The target is the META domain protein from Kingella.

Target sequence: MLTKTMTLFSATLLLAACNSTAQSKPATPAQAAPAVQSAAPASIHQVWHLTELSGFKGDIPANAKMDWTKLPNSYAYMGCNHMNFHAQATSGSLKLGEMTSTIMLCENNQLEDAFTAAMKRVSRYEINGQTLILRGKNGVQIKFAPAQ

Starting binder: QSRLEKYIEAYLKYYKENKGDEEAYEEIKKIAFKYYNGGDESEIKKELQEFYKKNPIEVDLSLL

The predicted pose of the binder on its target:
Amino acid sequence: MLTKTMTLFSATLLLAACNSTAQSKPATPAQAAPAVQSAAPASIHQVWHLTELSGFKGDIPANAKMDWTKLPNSYAYMGCNHMNFHAQATSGSLKLGEMTSTIMLCENNQLEDAFTAAMKRVSRYEINGQTLILRGKNGVQIKFAPAQ
Amino acid sequence: QSRLEKYIEAYLKYYKENKGDEEAYEEIKKIAFKYYNGGDESEIKKELQEFYKKNPIEVDLSLL
């Protein structure tokens, strides 16, 4: 009787984990996986490595990033200049303030130019698993993975 | 408008509006003069890169 109550829905035992009846692992599944069930999509409040940018065909350097750890203050580096902007990210809606930037002349500014142009067109964001995706007019997309 | 020209103009505007650094303003005006009088762009790019190292600024991208 008791143990069932535990029904492990809650798993009190040494493991905290069985199930459903769900037996086995309860795991079960996963369940073993109470923690699994509590897993959430990635937070937006992290440093994001750029992985894809609509219309850009060049290589994306490993240090290309957008820092959202201090929203609404946002920072970006796309290989040359340091860029700052306000970003309000609320319920899938994204509103960007004016961007400021250093004005270094580098050998290759192509990625940062493409990035700033794309950022002017985005108006939404979403998290898909661990991926941050910014979207906007004409199918513009900017994709990021958690920085490493 | 080339990136080189955009950056020269951004520096000119910044120092004209922020009057605390007359030496930097005179230097960027000399660079601008060379650019607008047909100076060697490769040399002007190098001069502007050295100018940035001494005088880093941030500007509003809508002005570029």
């Amino acid at each position: 009787m008791l143990t069932k109550t535990m029904t492990l829905f809650s798993a009190t035992l040494l493991l905290a984990a069985c199930n459903s009846t769900a037996q086995s692992k309860p795991a079960t599944p996963a369940q073993a996986a109470p923690a699994v069930q509590s897993a959430a999509p990635a937070s937006i409040h992290q440093v994001w490595h750029l992985t894809e940018l609509s219309g850009f065909k060049g290589d994306i350097p490993a240090n290309a990033k957008m820092d959202w750890t201090k929203l609404p203050n946002s920072y970006a580096y796309m290989g040359c200049n340091h860029m700052n902007f306000h970003a309000q990210a609320t319920s899938g809606s994204l509103k960007l303030g004016e961007m400021t930037s250093t004005i270094m002349l580098c050998e290759n500014n192509q990625l940062e130019d493409a990035f700033t142009a794309a950022m002017k067109r985005v108006s939404r964001y979403e998290i898909n698993g661990q991926t941050l995706i910014l979207r906007g007019k004409n199918g513009v997309q900017i994709k990021f993975a958690p920085a490493q | 408008q080339s990136r080189l020209e955009k950056y020269i103009e951004a520096y000119l505007k910044y120092y004209k509006e922020n009057k605390g650094d007359e030496e930097a303003y005179e230097e960027i005006k000399k660079i601008a003069f060379k650019y607008y009088n047909g100076g060697d762009e490769s040399e002007i790019k190098k001069e502007l890169q050295e100018f940035y190292k001494k005088n880093p600024i941030e500007v509003d991208l809508s002005l570029l």

All structures and binding outcomes here are computed predictions, and none has been checked by experiment.

## Glu58 and Val59

Is a binder with Glu58→Asp and Val59→Leu a stronger or weaker candidate than the baseline, meaning the best design so far? Far weaker, the prediction says, so the starting design remains the baseline.

In the binder's loop, Glu58 hydrogen-bonds to the target's Thr100 and lies against Ser101 and Thr102. Val59 pairs backbone to backbone with target Ser101 and touches Ile103. The mutant has no reliable placement. Shorter Asp may lack reach, or longer Leu may fit poorly.

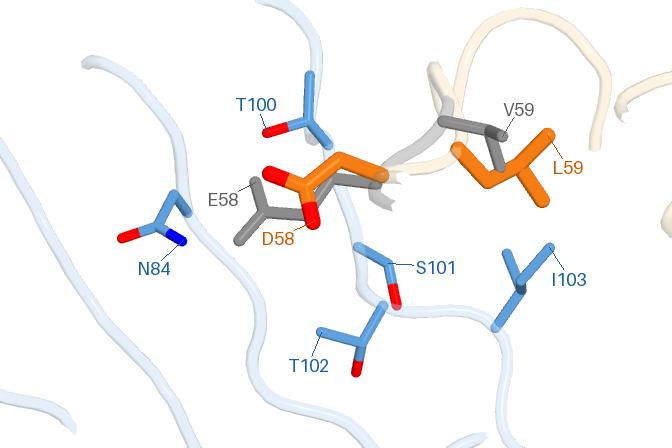
Glu58→Asp and Val59→Leu near target Thr100 to Ile103, with old side chains gray, new ones orange and target residues blue. These views use one predicted model apiece and draw its polar contacts as dashes; the discussion ignores those that don't recur across predictions.

## Tyr7 and Ala10

Does the mutant with Tyr7→Pro and Ala10→Met gain or lose affinity? It is predicted to lose a great deal.

Tyr7, in the binder's first helix, hydrogen-bonds to target Asn81 and covers Ile103, Met104 and Leu105, while Ala10 only grazes Ile103. No convincing complex emerges. Proline removes the ring and tends to break helices, though the bulkier Met could also contribute.

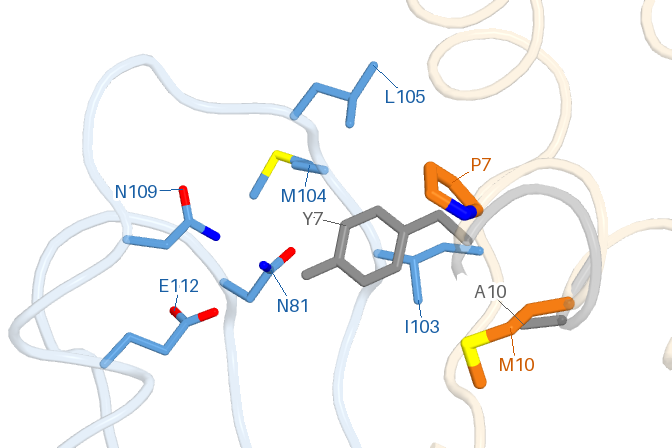
Tyr7→Pro and Ala10→Met near target Asn81 and Ile103 to Leu105.

## Tyr7 and Lys45

Do Tyr7→Leu and Lys45→Tyr make the binder stick better? No, modelled binding is much worse.

Lys45, in the third helix, rests on target Leu105 in the baseline; the mutant's position is uncertain. Leu suits a helix and is hydrophobic, but lacks tyrosine's broad face and hydroxyl. That may matter, as may replacing flexible Lys with a rigid ring.

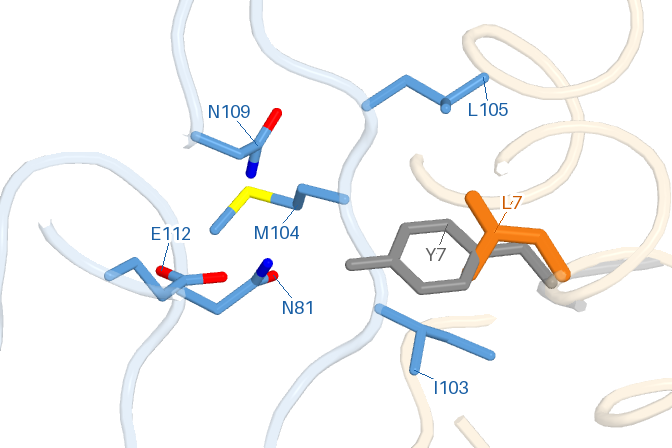
Tyr7→Leu near target Asn81 and Ile103 to Leu105.

## Tyr7 and Tyr52

True or false: the mutant with Tyr7→Arg and Tyr52→Arg binds about as well as the baseline? False; it is predicted to bind far worse.

Tyr52, in the third helix, lies on target Thr102 and Met104, so both changes put positive charge against a largely nonpolar stretch. That mismatch may be why the mutant cannot be placed with confidence.

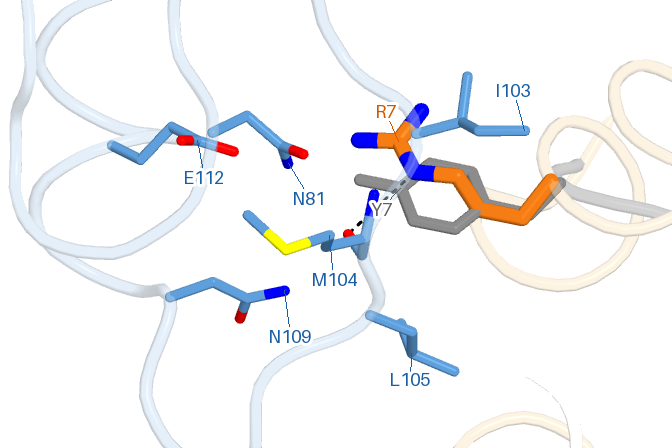
Tyr7→Arg near target Asn81 and Ile103 to Leu105.

## Arg3 and Ile57

Does binding go down after Arg3→Gln and Ile57→Val? Yes, predicted binding falls.

Arg3, in the first helix, forms a salt bridge with target Asp113 and touches Leu105 and Asn109. Neutral Gln keeps only Leu105. In the loop, Val57 still meets target Ile103. The binder gains hydrogen bonds from Tyr11 to the target's Ile103 backbone and from Glu58 to target Asn84, but these seem not to offset the lost charge pair.

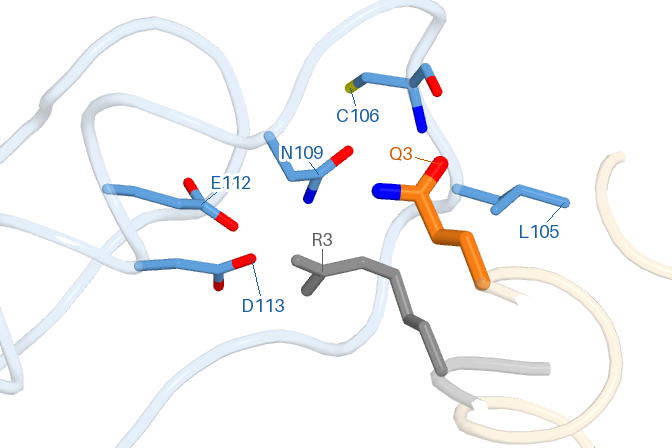
Arg3→Gln near target Leu105, Asn109 and Asp113.

## Tyr11 and Gln49

Would Tyr11→Asp with Gln49→Leu make a stronger or weaker candidate? A much weaker one, by the prediction.

Tyr11, in the first helix, covers target Ile103, and Gln49, in the third, hydrogen-bonds to the backbone of target Leu105. Asp is a poor partner for a hydrophobic group, and Leu's side chain cannot hydrogen-bond. Either could explain the lack of a credible complex.

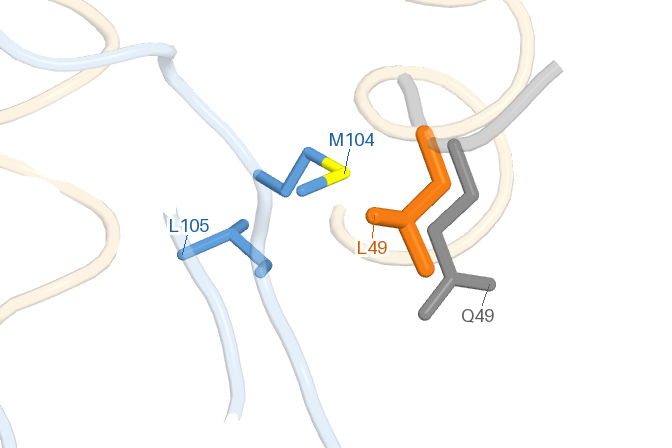
Gln49→Leu near target Met104 and Leu105.

## Arg3 and Leu64

Is affinity gained or lost with Arg3→Lys and Leu64→Lys? The model expects a loss.

The mutant's placement is unreliable. Lys3 keeps the charge but may not reproduce arginine's reach to target Asp113. At the binder's tip, Lys64 puts a charge where Leu touched target Ile103, which could also be costly.

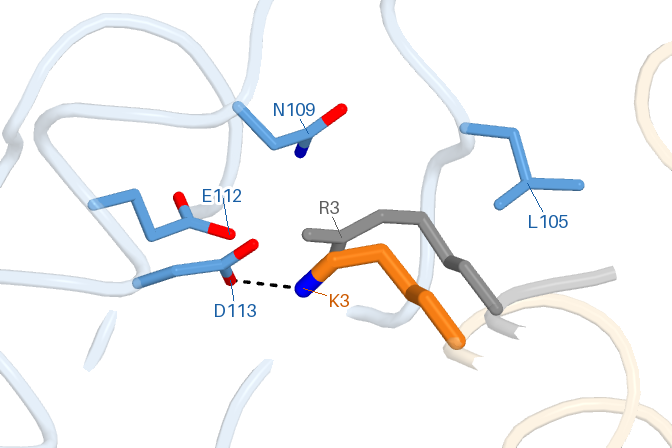
Arg3→Lys near target Leu105, Asn109 and Asp113.

## Leu61 and Leu63

Do Leu61→Ile and Leu63→Ile help the binder hold on? Yes, predicted binding improves, and this mutant becomes the baseline.

Like Leu, the loop's Ile61 pairs with the backbone of target Met99 and nestles against Met99, Ser101 and Thr116. It also reaches target Thr100. Position 63 has no lasting contact before or after. Ile branches close to the backbone and favors extended chains, so either change may steady the loop along the target.

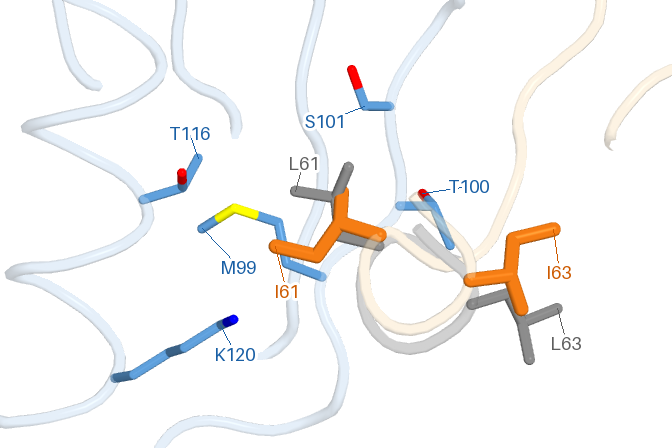
Leu61→Ile and Leu63→Ile near target Met99 to Ser101 and Thr116.

## Arg3 and Tyr7

Is it true that Arg3→Leu with Tyr7→Met leaves binding about equal to the baseline's? No, the mutant is computed to be far worse.

It has no dependable pose. Leu cannot form Arg3's salt bridge with target Asp113, and flexible Met probably covers target Ile103 to Leu105 less well than a ring. Being hydrophobic appears insufficient for this pair.

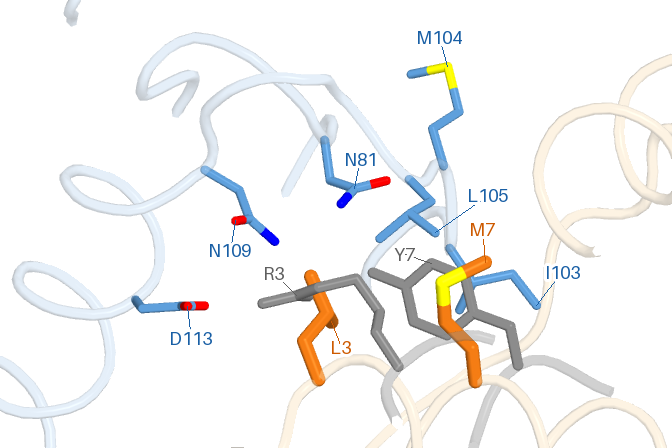
Arg3→Leu and Tyr7→Met near target Ile103 to Leu105 and Asp113.

## Asp60 and Ser62

After Asp60→Thr and Ser62→Thr, does binding drop? Yes, steeply in the prediction.

The loop's Asp60 sits near target Glu98, a like charge, while Ser62 has no regular partner. In the mutant, Thr60 meets target Ser101 and Thr102, and Thr62 meets Glu98. Binder Arg3 gains a salt bridge to target Glu112 and Ile63 touches Met99, but Ile61 leaves target Met99 and Thr100, and Glu58 leaves Thr102. The loop seems to shift, at a cost exceeding any relief from repulsion.

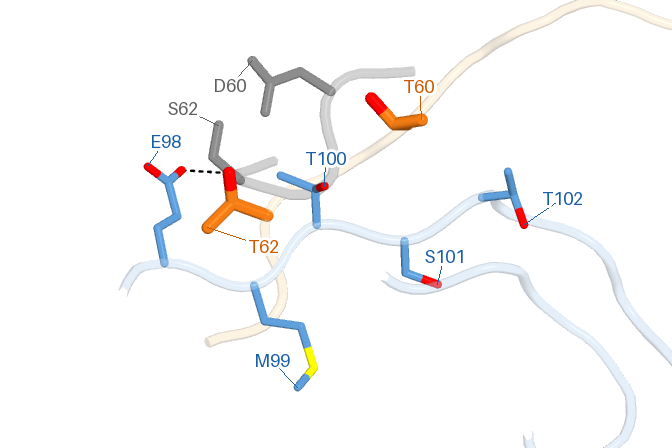
Asp60→Thr and Ser62→Thr near target Glu98 to Thr102, with the old binder laid onto the new pose.

## Val59 and Ser62

Stronger or weaker with Val59→Leu and Ser62→Thr? Far weaker, according to the model.

Val59 pairs with the backbone of target Ser101 in the baseline, but the mutant cannot be positioned reliably. Leu favors an extended backbone less than Val does, which may matter. Thr62, despite replacing a residue without steady contacts, could also alter the loop.

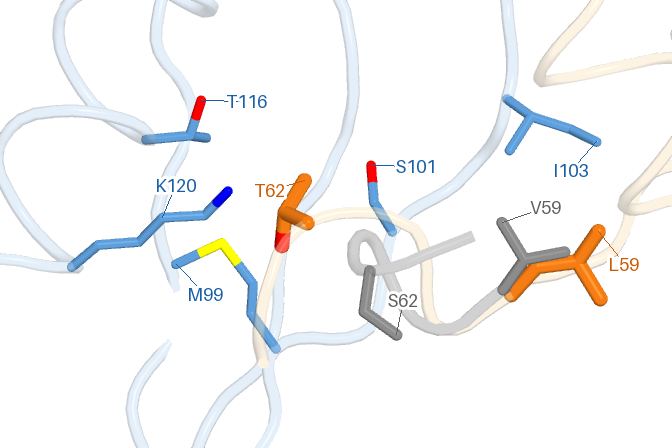
Val59→Leu and Ser62→Thr near target Met99, Ser101 and Ile103.

## Ala10 and Glu58

Do Ala10→Glu and Glu58→Gln raise or lower affinity? They lower predicted affinity greatly.

Gln58 still lies on target Ser101 and Thr102, but loses the baseline's hydrogen bonds to Asn84 and Thr100. Glu10, like Ala, merely brushes target Ile103. Binder Ile61 leaves target Thr100 and Leu64 leaves Ile103, although Arg3 gains a salt bridge to Glu112. The lost bonds, or a charge beside Ile103, may be responsible.

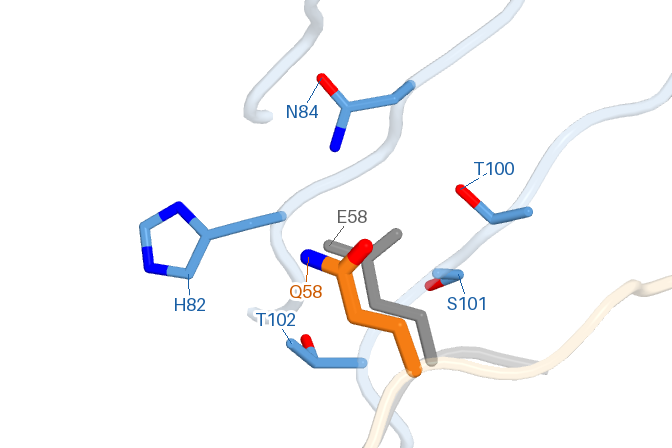
Glu58→Gln near target Asn84 and Thr100 to Thr102.

## Ile44 and Val59

Does the binder stick better with Ile44→Val and Val59→Leu? No, it is expected to do much worse.

Position 44, in the third helix, makes no steady contact either way. Leu59 keeps the backbone bond to target Ser101 and adds contact with Ile103. Binder Arg3 gains a salt bridge to target Glu112, while Tyr52 leaves Thr102 and Ile61 leaves Thr100. These small shifts do not explain so large a fall.

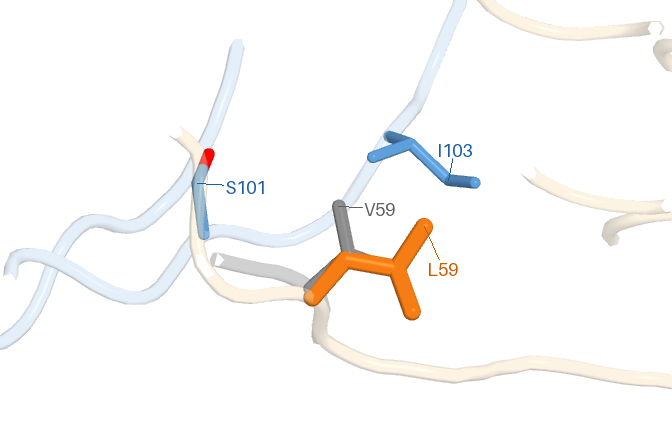
Val59→Leu near target Ser101 and Ile103.

## Tyr52 and Ile61

True or false: Tyr52→Phe with Ile61→Phe roughly matches the baseline? False; modelled binding is far worse.

Phe52 keeps its contacts with target Thr102 to Met104. Phe61 keeps the backbone bond to target Met99 and most of its packing, losing only Thr100. The contacts say little about why, though the ring at 61 may fit awkwardly or the hydroxyl at 52 may be missed.

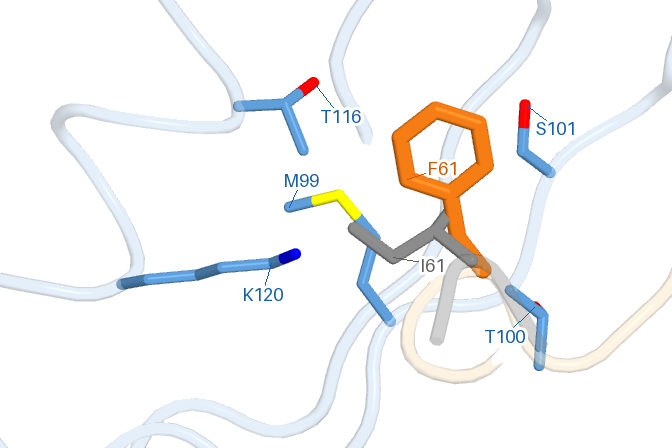
Ile61→Phe near target Met99 to Ser101 and Thr116.

## Leu4 and Glu58

Does binding decline with Leu4→Trp and Glu58→Asp? Yes, the predicted decline is large.

No trustworthy pose results. Leu4, in the first helix, only skims target Leu105, and Trp may crowd that spot. Asp58 keeps the charge but may be too short for Glu's hydrogen bonds to target Asn84 and Thr100.

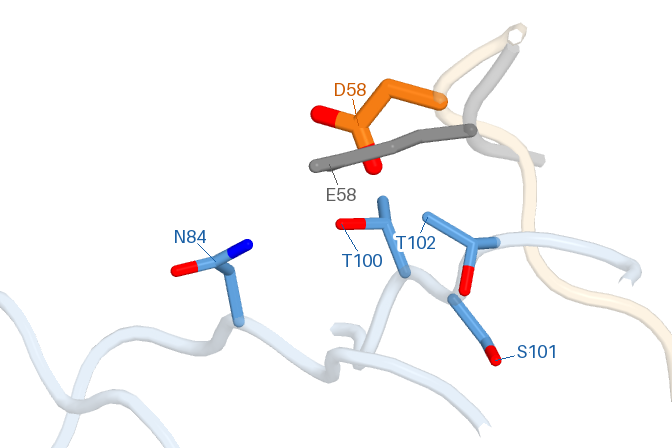
Glu58→Asp near target Asn84 and Thr100 to Thr102, with the mutant laid onto the earlier design's pose.

## Tyr7 and Tyr52 again

Would Tyr7→Met with Tyr52→Leu be a stronger or weaker candidate? The prediction makes it far weaker.

Between them, the tyrosines cover target Thr102 to Leu105, and the mutant has no clear placement. Both replacements are hydrophobic, which suggests that ring shape or the hydroxyl matters at one or both positions.

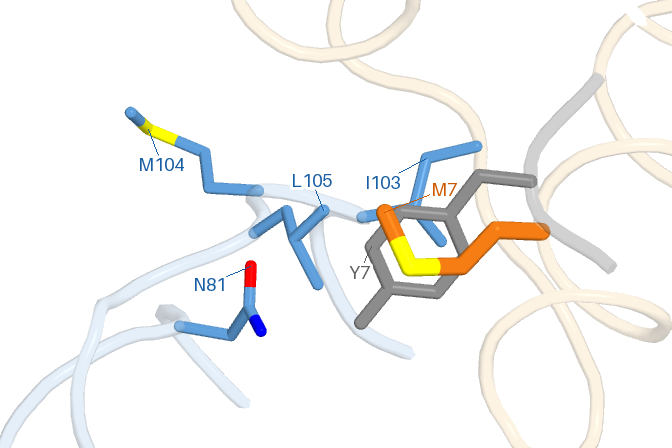
Tyr7→Met near target Asn81 and Ile103 to Leu105.

## Leu48 and Leu64

Does the mutant with Leu48→Met and Leu64→Phe gain or lose affinity? It is predicted to gain, and becomes the baseline.

Met48, in the third helix, rests on target Leu105 as Leu did. Phe64 gives up target Ile103, and its backbone hydrogen-bonds to target Lys120. Binder Arg3 adds a salt bridge to target Glu112, while Gln49, Tyr52 and Ile61 lose packing on Leu105, Thr102 and Thr100, respectively. The new polar links may help, but the Glu112 bridge also appears in poorer mutants, and neither change can be credited separately.

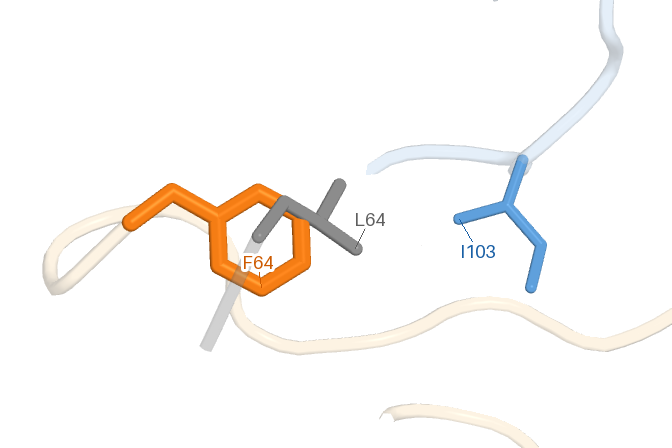
Leu64→Phe near target Ile103.

## Tyr52 and Glu58

Do Tyr52→Trp and Glu58→Ala tighten binding? No, computed binding is much worse.

Trp52 keeps target Met104 but loses Ile103, and Ala58 gives up Glu's contacts with target Ser101 and Thr102. The loop slips: binder Val59 and Ile61 lose their backbone bonds to target Ser101 and Met99, and Ile61 pairs with Ser101 instead. Glu58 may help align the loop, or bulky Trp may displace it.

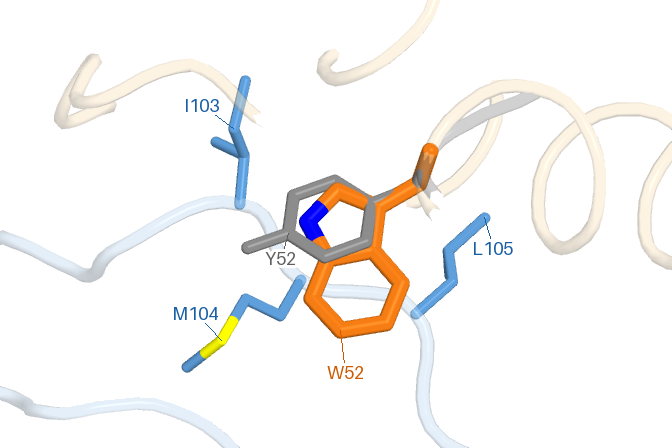
Tyr52→Trp near target Ile103 to Leu105, with the old binder laid onto the new pose.

## Val59 and Asp60

Is it true that Val59→Leu with Asp60→Thr binds about as well as the baseline? No, it is predicted to be far worse.

Leu59 still touches target Ile103 but cedes the Ser101 backbone bond to binder Ile61. Thr60 moves from target Glu98 to Ser101 and Thr102, and binder Ser62 hydrogen-bonds to Glu98. Binder Tyr52 and Ile57 lose target Ile103. The loop again seems to have slid out of alignment.

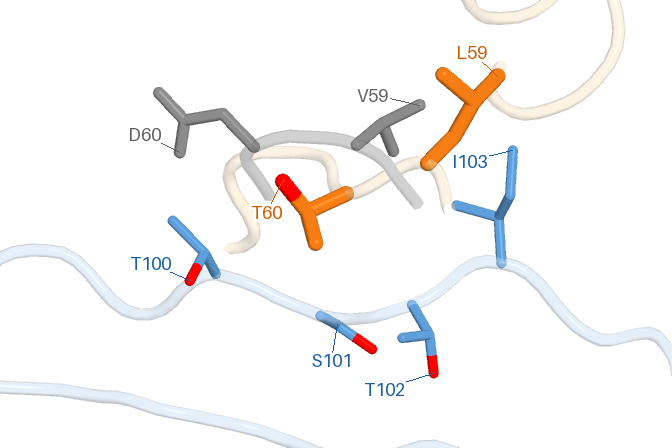
Val59→Leu and Asp60→Thr near target Thr100 to Ile103, with the old binder laid onto the new pose.

## The best design and its lessons

The best design carries Leu48→Met, Leu61→Ile, Leu63→Ile and Leu64→Phe. Its interface is modelled with confidence, and it is predicted to bind far better than the start.

Final binder: QSRLEKYIEAYLKYYKENKGDEEAYEEIKKIAFKYYNGGDESEIKKEMQEFYKKNPIEVDISIF

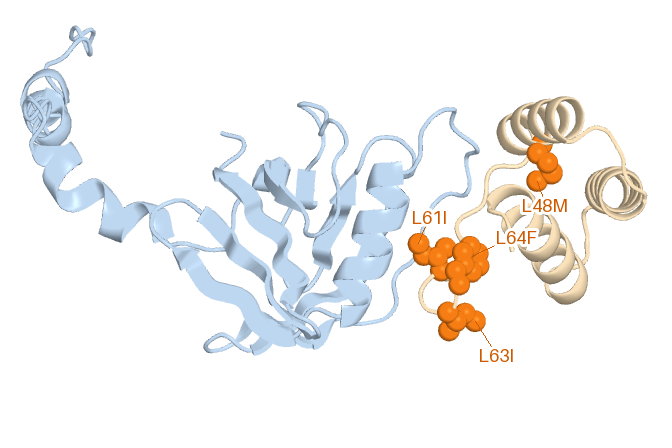
The whole final complex, with the target pale blue, the binder pale orange and side chains that differ from the start as orange spheres.

Because the changes come in pairs, preferences at single positions are inferences. The predictions favor covering target Ile103 to Leu105 with the binder's Tyr7, Tyr11 and Tyr52, supported by hydrophobic Met48 and Ile57. Around that patch they favor polar partners: Arg3 for target Glu112 and Asp113, Lys45 for Glu107, Tyr7's hydroxyl for Asn81, and Gln49 for the Leu105 backbone.

They also favor a loop aligned along the target, with binder Val59 paired to target Ser101 and Ile61 to Met99, ending with Phe64's backbone at target Lys120. Compact, branched side chains suit 59 and 61. Glu58 is worth keeping, as is Asp60 despite the like charge nearby.

The predictions discourage replacing the tyrosines, adding charge against the hydrophobic patch, shortening or neutralizing Arg3 or Glu58, and using Leu at 59 or a ring at 61. Above all in the loop, avoid changes that win new contacts by shifting the backbone pairing.